The antibody Fv reviewed here covered a largely helical surface of a DUF2007 domain-containing protein from Sunxiuqinia, along with part of an adjoining strand. All structures and binding changes described are a computational model's predictions, not experimental observations.

Target sequence: MVIFSGKPIDAEMINQLLNDQGIVTLISNKLMGSIAPWQVSAGGFEPVEVIINKEDQQKARELIAAFHEAE

Starting antibody: VH: QVQLVQSGAEVKKPGSSVKVSCKASGGKSIFLSISWVRQAPGQGLEYLGYIVAIFDEINYNEKFKGRVTITADKSTSTAYMELSSLRSEDTAVYYCARFFMDYSENVLSIDVWGQGTMVTVSS VL: DVVMTQSPLSLPVTLGQPASISCRSSQSLVLSSGKSFLNWFQQRPGQSPRRLIYKVSERYSGVPDRFSGSGSGTDFTLKISRVEAEDVGVYYCMQGQGNTATFGQGTKLEIK

Residues are numbered sequentially along each chain, not by an antibody scheme, and those marked heavy or light belong to the binder. On the target, the strand presented Ile3 and Phe4, one helical stretch supplied Asp10 and Met13, and another ran from Gln58 to Glu69, followed by Glu71 at the chain's end. The starting antibody met this surface with its three heavy-chain CDR loops. Each mutant was compared with its parent sequence, the best design up to that point.

## Mutant 1: heavy 54 and 101

Heavy Ile54→Leu changed a CDR-H2 residue lying against target Phe4, while heavy Met101→Ile changed a CDR-H3 residue that only grazed target Ala65. The pair was predicted to be harmful. No reliable pose emerged. Both replacements were still hydrophobic, so altered branching may have spoiled the fit at either site.

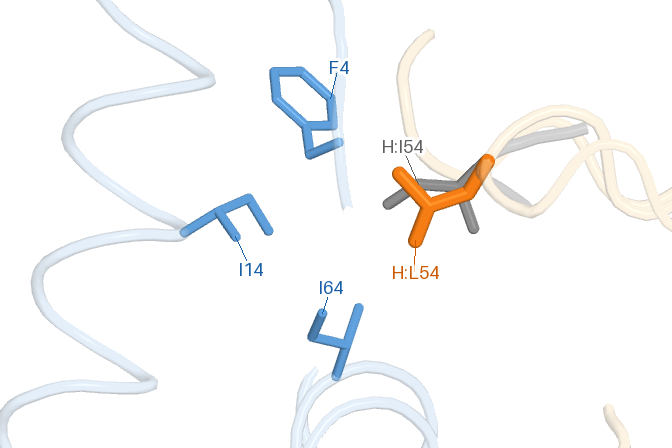
Heavy Ile54→Leu is shown near target Phe4, Ile14 and Ile64, with the old side chain gray, the new one orange and target residues blue. In every panel, a dashed line is a polar contact in that particular model; the text counts only contacts that most of the models share.

## Mutant 2: heavy 28

In CDR-H1, heavy Lys28→Arg replaced a lysine that rested on target Met13. This was predicted to be helpful, and the mutant became the parent sequence. Arginine kept the Met13 contact and also lay against target Glu71, forming a salt bridge. Its longer reach and broad guanidinium group probably let it serve both partners.

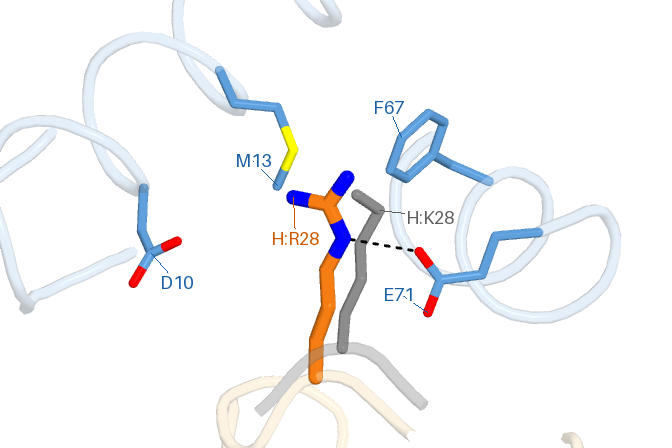
Heavy Lys28→Arg appears with target Asp10, Met13, Phe67 and Glu71.

## Mutant 3: heavy 31

Heavy Phe31→Asn replaced a CDR-H1 residue that sat against target Met13, Phe67 and His68 and made a backbone hydrogen bond to His68. The mutation was predicted to be very harmful. The complex could not be modelled with confidence, but a small polar amide was probably unable to cover this patch as a phenyl ring had.

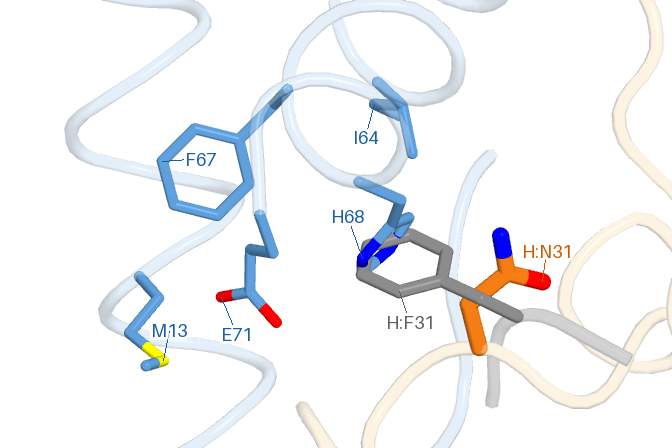
Target Met13, Ile64, Phe67, His68 and Glu71 are drawn around heavy Phe31→Asn.

## Mutant 4: heavy 30 and 33

Heavy Ile30→Thr and heavy Ser33→Glu both fell in CDR-H1, where the isoleucine contacted target Phe4 and Asp10 and the serine just brushed target His68. Together they were predicted to be severely harmful, and the pose was uncertain. Threonine may have offered Phe4 too little nonpolar surface, or glutamate may have been unwelcome near an acidic target face.

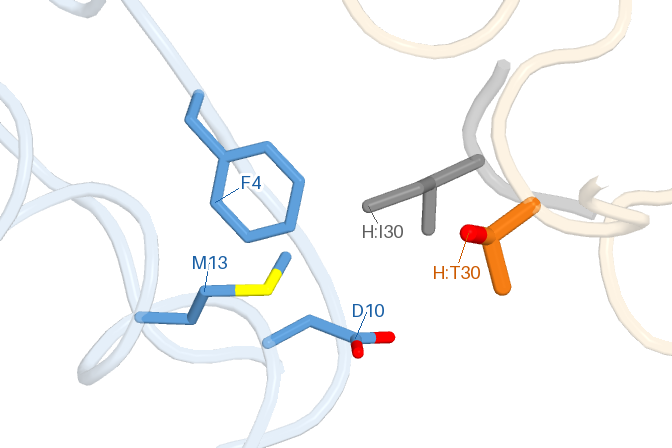
Heavy Ile30→Thr is shown beside target Phe4, Asp10 and Met13.

## Mutant 5: heavy 110 and light 97

Heavy Ile110→Phe in CDR-H3 and light Gln97→Ser in CDR-L3 altered residues with no consistent target contact. The combination was predicted to be harmful. Neither new side chain engaged the target steadily, so the contacts did not explain the result.

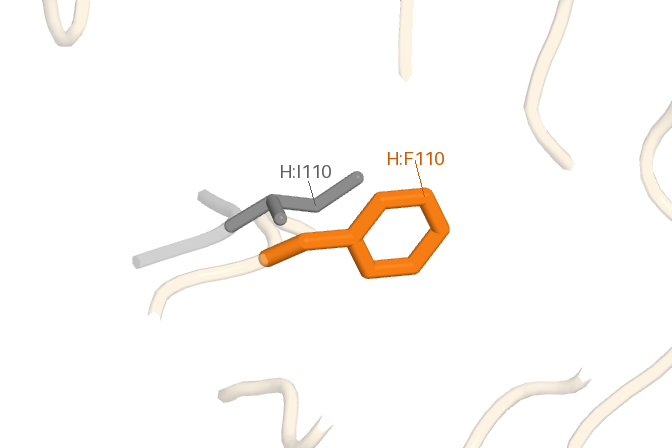
Heavy Ile110→Phe is shown with no target residue near enough to draw.

## Mutant 6: heavy 31

Heavy Phe31→Tyr added a hydroxyl to the ring lying against target Met13, Phe67 and His68. The predicted effect was harmful, though less so than with asparagine. No dependable pose was obtained. Keeping the ring plausibly preserved some packing, while the hydroxyl may have lacked room or a hydrogen-bond partner.

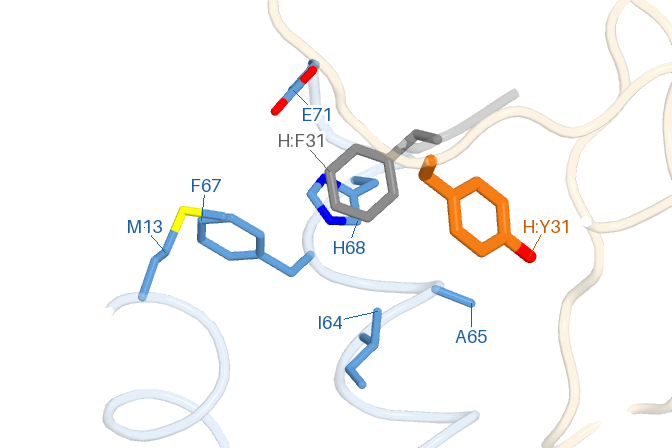
Heavy Phe31→Tyr appears among target Met13, Ile64, Ala65, Phe67, His68 and Glu71.

## Mutant 7: heavy 101 and 103

Heavy Met101→Val was paired with heavy Tyr103→Lys in CDR-H3. The methionine scarcely reached target Ala65, whereas the tyrosine lay across target Arg61, Glu62 and Ala65 and made a backbone hydrogen bond to Gln58. These mutations were predicted to be strongly harmful, leaving no trustworthy pose. Trading a broad ring for a positive charge near Arg61 was a plausible cause, although valine could have contributed.

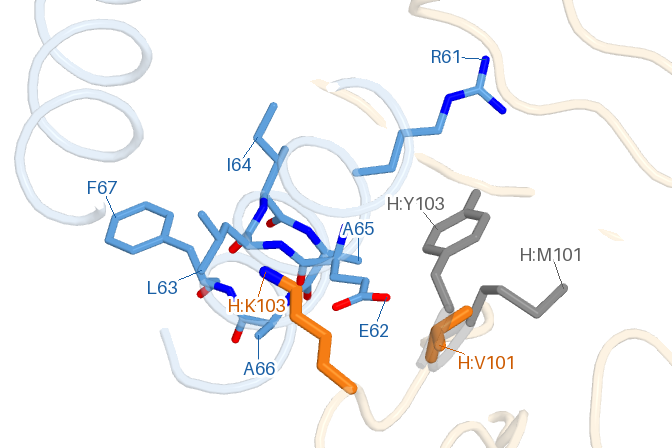
Heavy Tyr103→Lys and Met101→Val are laid onto the earlier design's pose, beside target residues Arg61 through Phe67.

## Mutant 8: heavy 54

Heavy Ile54→Gln put an amide where isoleucine had leaned on target Phe4. It was predicted to be harmful, and its contacts could not be assigned reliably. A flexible polar side chain was probably a poorer partner for the aromatic ring than a compact hydrocarbon.

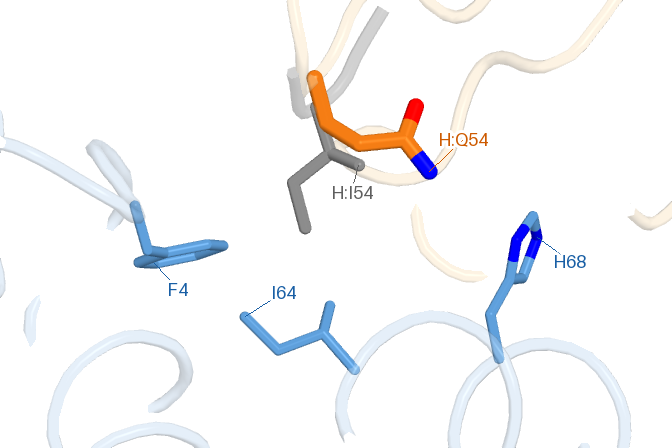
Heavy Ile54→Gln is drawn with target Phe4, Ile64 and His68.

## Mutant 9: heavy 30 and 100

Heavy Ile30→Leu reshaped the side chain touching target Phe4 and Asp10, and heavy Phe100→His changed a CDR-H3 ring resting on target His68 and Glu69. In the prediction, the pair was very harmful. The binding mode was unresolved. Shifted branching at the first site or a smaller, more polar ring at the second could have weakened packing.

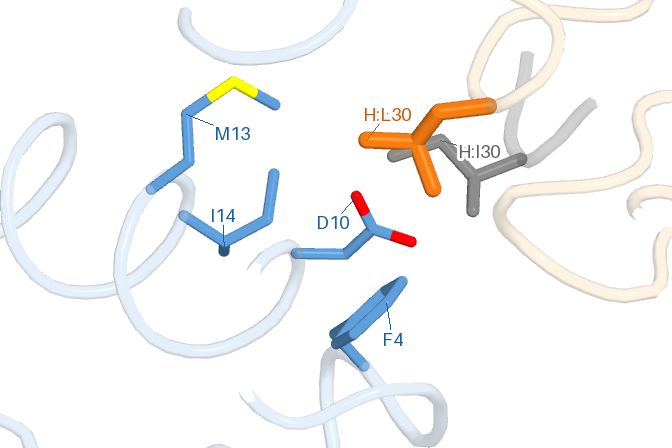
Target Phe4, Asp10, Met13 and Ile14 are shown near heavy Ile30→Leu.

## Mutant 10: heavy 100 and 103

Heavy Phe100→His was next combined with heavy Tyr103→Asn. The original rings covered successive parts of one target helix, with tyrosine over Arg61, Glu62 and Ala65 and phenylalanine over His68 and Glu69. This combination was predicted to be severely harmful and gave no convincing pose. Reduced coverage of the helix was a likely reason, but neither mutation was tested alone.

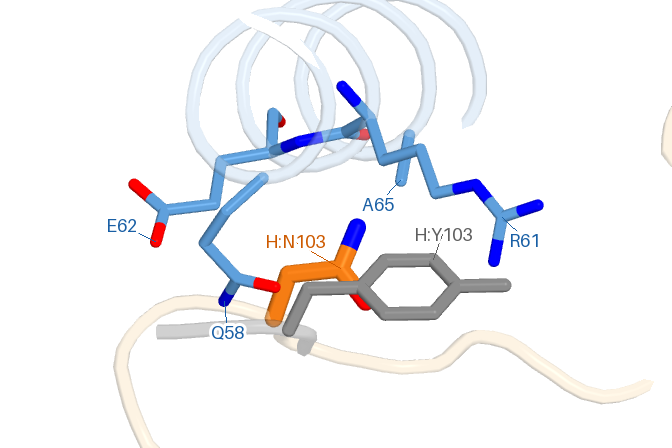
Heavy Tyr103→Asn is overlaid on the earlier design's pose, with target Gln58, Arg61, Glu62 and Ala65.

## Mutant 11: heavy 30 and 31

Heavy Ile30→Lys and heavy Phe31→His changed neighbours, the first contacting target Phe4 and Asp10 and the second target Met13, Phe67 and His68. They were jointly predicted to be highly harmful. The antibody could not be placed confidently. Lysine might in principle pair with Asp10, but any such gain was presumably outweighed by making this hydrophobic stretch polar.

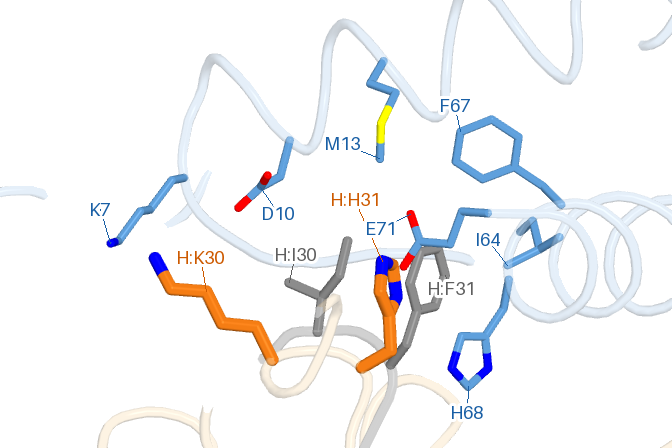
Heavy Phe31→His and Ile30→Lys are laid onto the earlier design's pose, near target residues including Lys7, Asp10, Met13, Phe67 and His68.

## Mutant 12: heavy 99 and light 37

Heavy Phe99→Met in CDR-H3 and light Phe37→Tyr in CDR-L1 replaced two rings that had no persistent contact with the target. The pair was predicted to be helpful, and both joined heavy Arg28 in the parent sequence. Methionine only skimmed target His68, and tyrosine made no steady contact. This did little to explain the gain, which may have come from how the loops were supported.

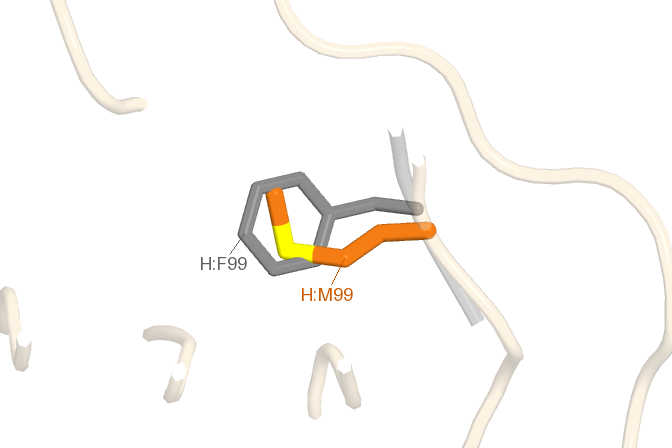
Heavy Phe99→Met appears without target residues, none being close enough to include.

## Mutant 13: heavy 31 and 104

Heavy Phe31→Ile came with heavy Ser104→Tyr. In the updated parent sequence, the phenylalanine touched target Phe67, His68 and Glu71, and the CDR-H3 serine touched target Glu62. A strongly harmful effect was predicted, with no reliable structure for the complex. Loss of the flat ring would fit the other results at heavy 31, though tyrosine might also have crowded Glu62.

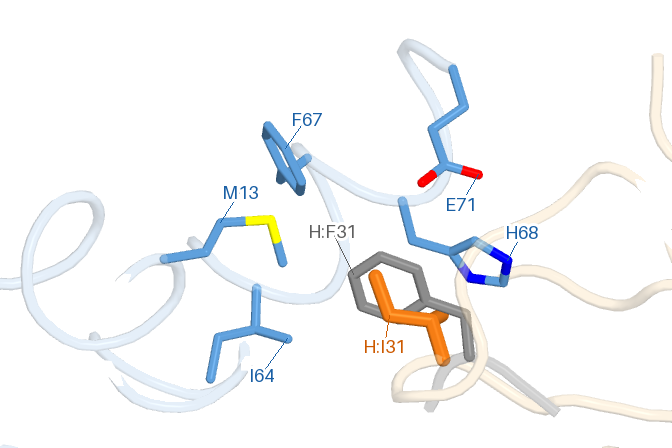
Heavy Phe31→Ile is shown with target Met13, Ile64, Phe67, His68 and Glu71.

## Mutant 14: heavy 108 and 109

Heavy Leu108→Trp and heavy Ser109→Arg enlarged two CDR-H3 residues that lacked stable target contacts. These mutations were predicted to be helpful, and both were carried forward. Arginine lay against target Glu69 and formed a salt bridge with it, while tryptophan made no lasting contact. Elsewhere, heavy Phe31 lost its contact with target Glu71. The new charge pair offered a plausible explanation, but its effect was not separated from the tryptophan's.

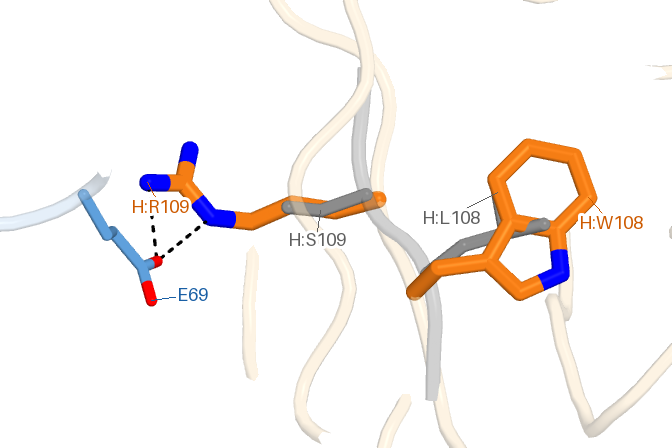
Heavy Ser109→Arg and Leu108→Trp are drawn with target Glu69.

## Mutant 15: heavy 28 and 103

Heavy Arg28→His was combined with heavy Tyr103→Phe. The arginine touched target Met13 and formed a salt bridge with Glu71, and the tyrosine covered target Arg61, Glu62 and Ala65. The pair was predicted to be very harmful. Histidine still touched Glu71 but lost both the salt bridge and Met13. Phenylalanine kept the tyrosine's contacts, including the backbone hydrogen bond to target Gln58, and heavy Glu57 regained a salt bridge to target Arg61 present in the starting antibody. The losses pointed toward heavy 28, although removing the tyrosine hydroxyl may also have mattered.

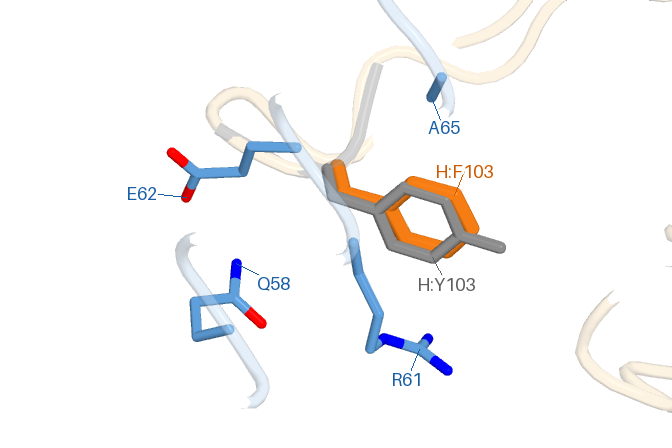
Heavy Tyr103→Phe appears beside target Gln58, Arg61, Glu62 and Ala65.

## The resulting design and the target's preferences

Mutant 14 was the best design overall and was predicted to bind far better than the starting antibody. It carried heavy Lys28→Arg, Phe99→Met, Leu108→Trp and Ser109→Arg, plus light Phe37→Tyr.

Final antibody: VH: QVQLVQSGAEVKKPGSSVKVSCKASGGRSIFLSISWVRQAPGQGLEYLGYIVAIFDEINYNEKFKGRVTITADKSTSTAYMELSSLRSEDTAVYYCARMFMDYSENVWRIDVWGQGTMVTVSS VL: DVVMTQSPLSLPVTLGQPASISCRSSQSLVLSSGKSYLNWFQQRPGQSPRRLIYKVSERYSGVPDRFSGSGSGTDFTLKISRVEAEDVGVYYCMQGQGNTATFGQGTKLEIK

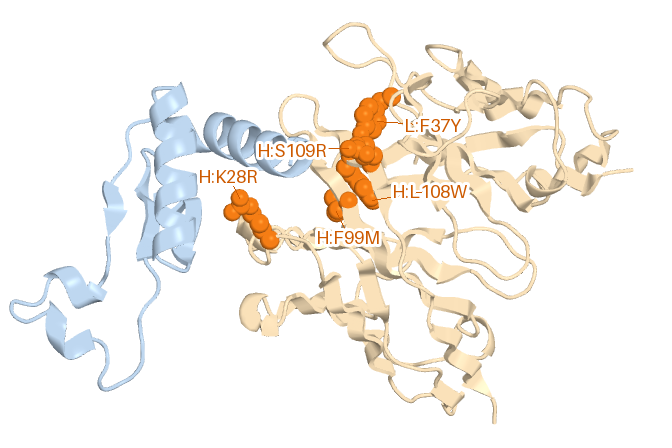
The whole final complex is shown with the target pale blue, the binder pale orange and side chains that differ from the start as orange spheres.

The predictions favored hydrophobic heavy-chain contacts on the target strand, with heavy Ile30 and Ile54 against target Phe4. Heavy Phe55, which was never varied, spanned target Ile3, Arg61 and Ile64. Along the helices they favored aromatic rings: heavy Phe31 on target Met13, Phe67 and His68, heavy Phe100 on target His68 and Glu69, and heavy Tyr103 on target Arg61, Glu62 and Ala65, next to the small heavy Ser104. Single mutations supported the preferences at heavy 31 and 54, while those at heavy 30, 100, 103 and 104 rested on paired changes.

At the target's acidic C-terminal end, the predictions favored long, positively charged side chains, with heavy Arg28 reaching target Glu71 and heavy Arg109, introduced alongside heavy Trp108, reaching target Glu69. They argued against shrinking the contact rings or making the hydrophobic positions polar, and even an added hydroxyl at heavy 31 was disfavored. The preferred binder kept that nonpolar packing intact and added salt bridges at its edge.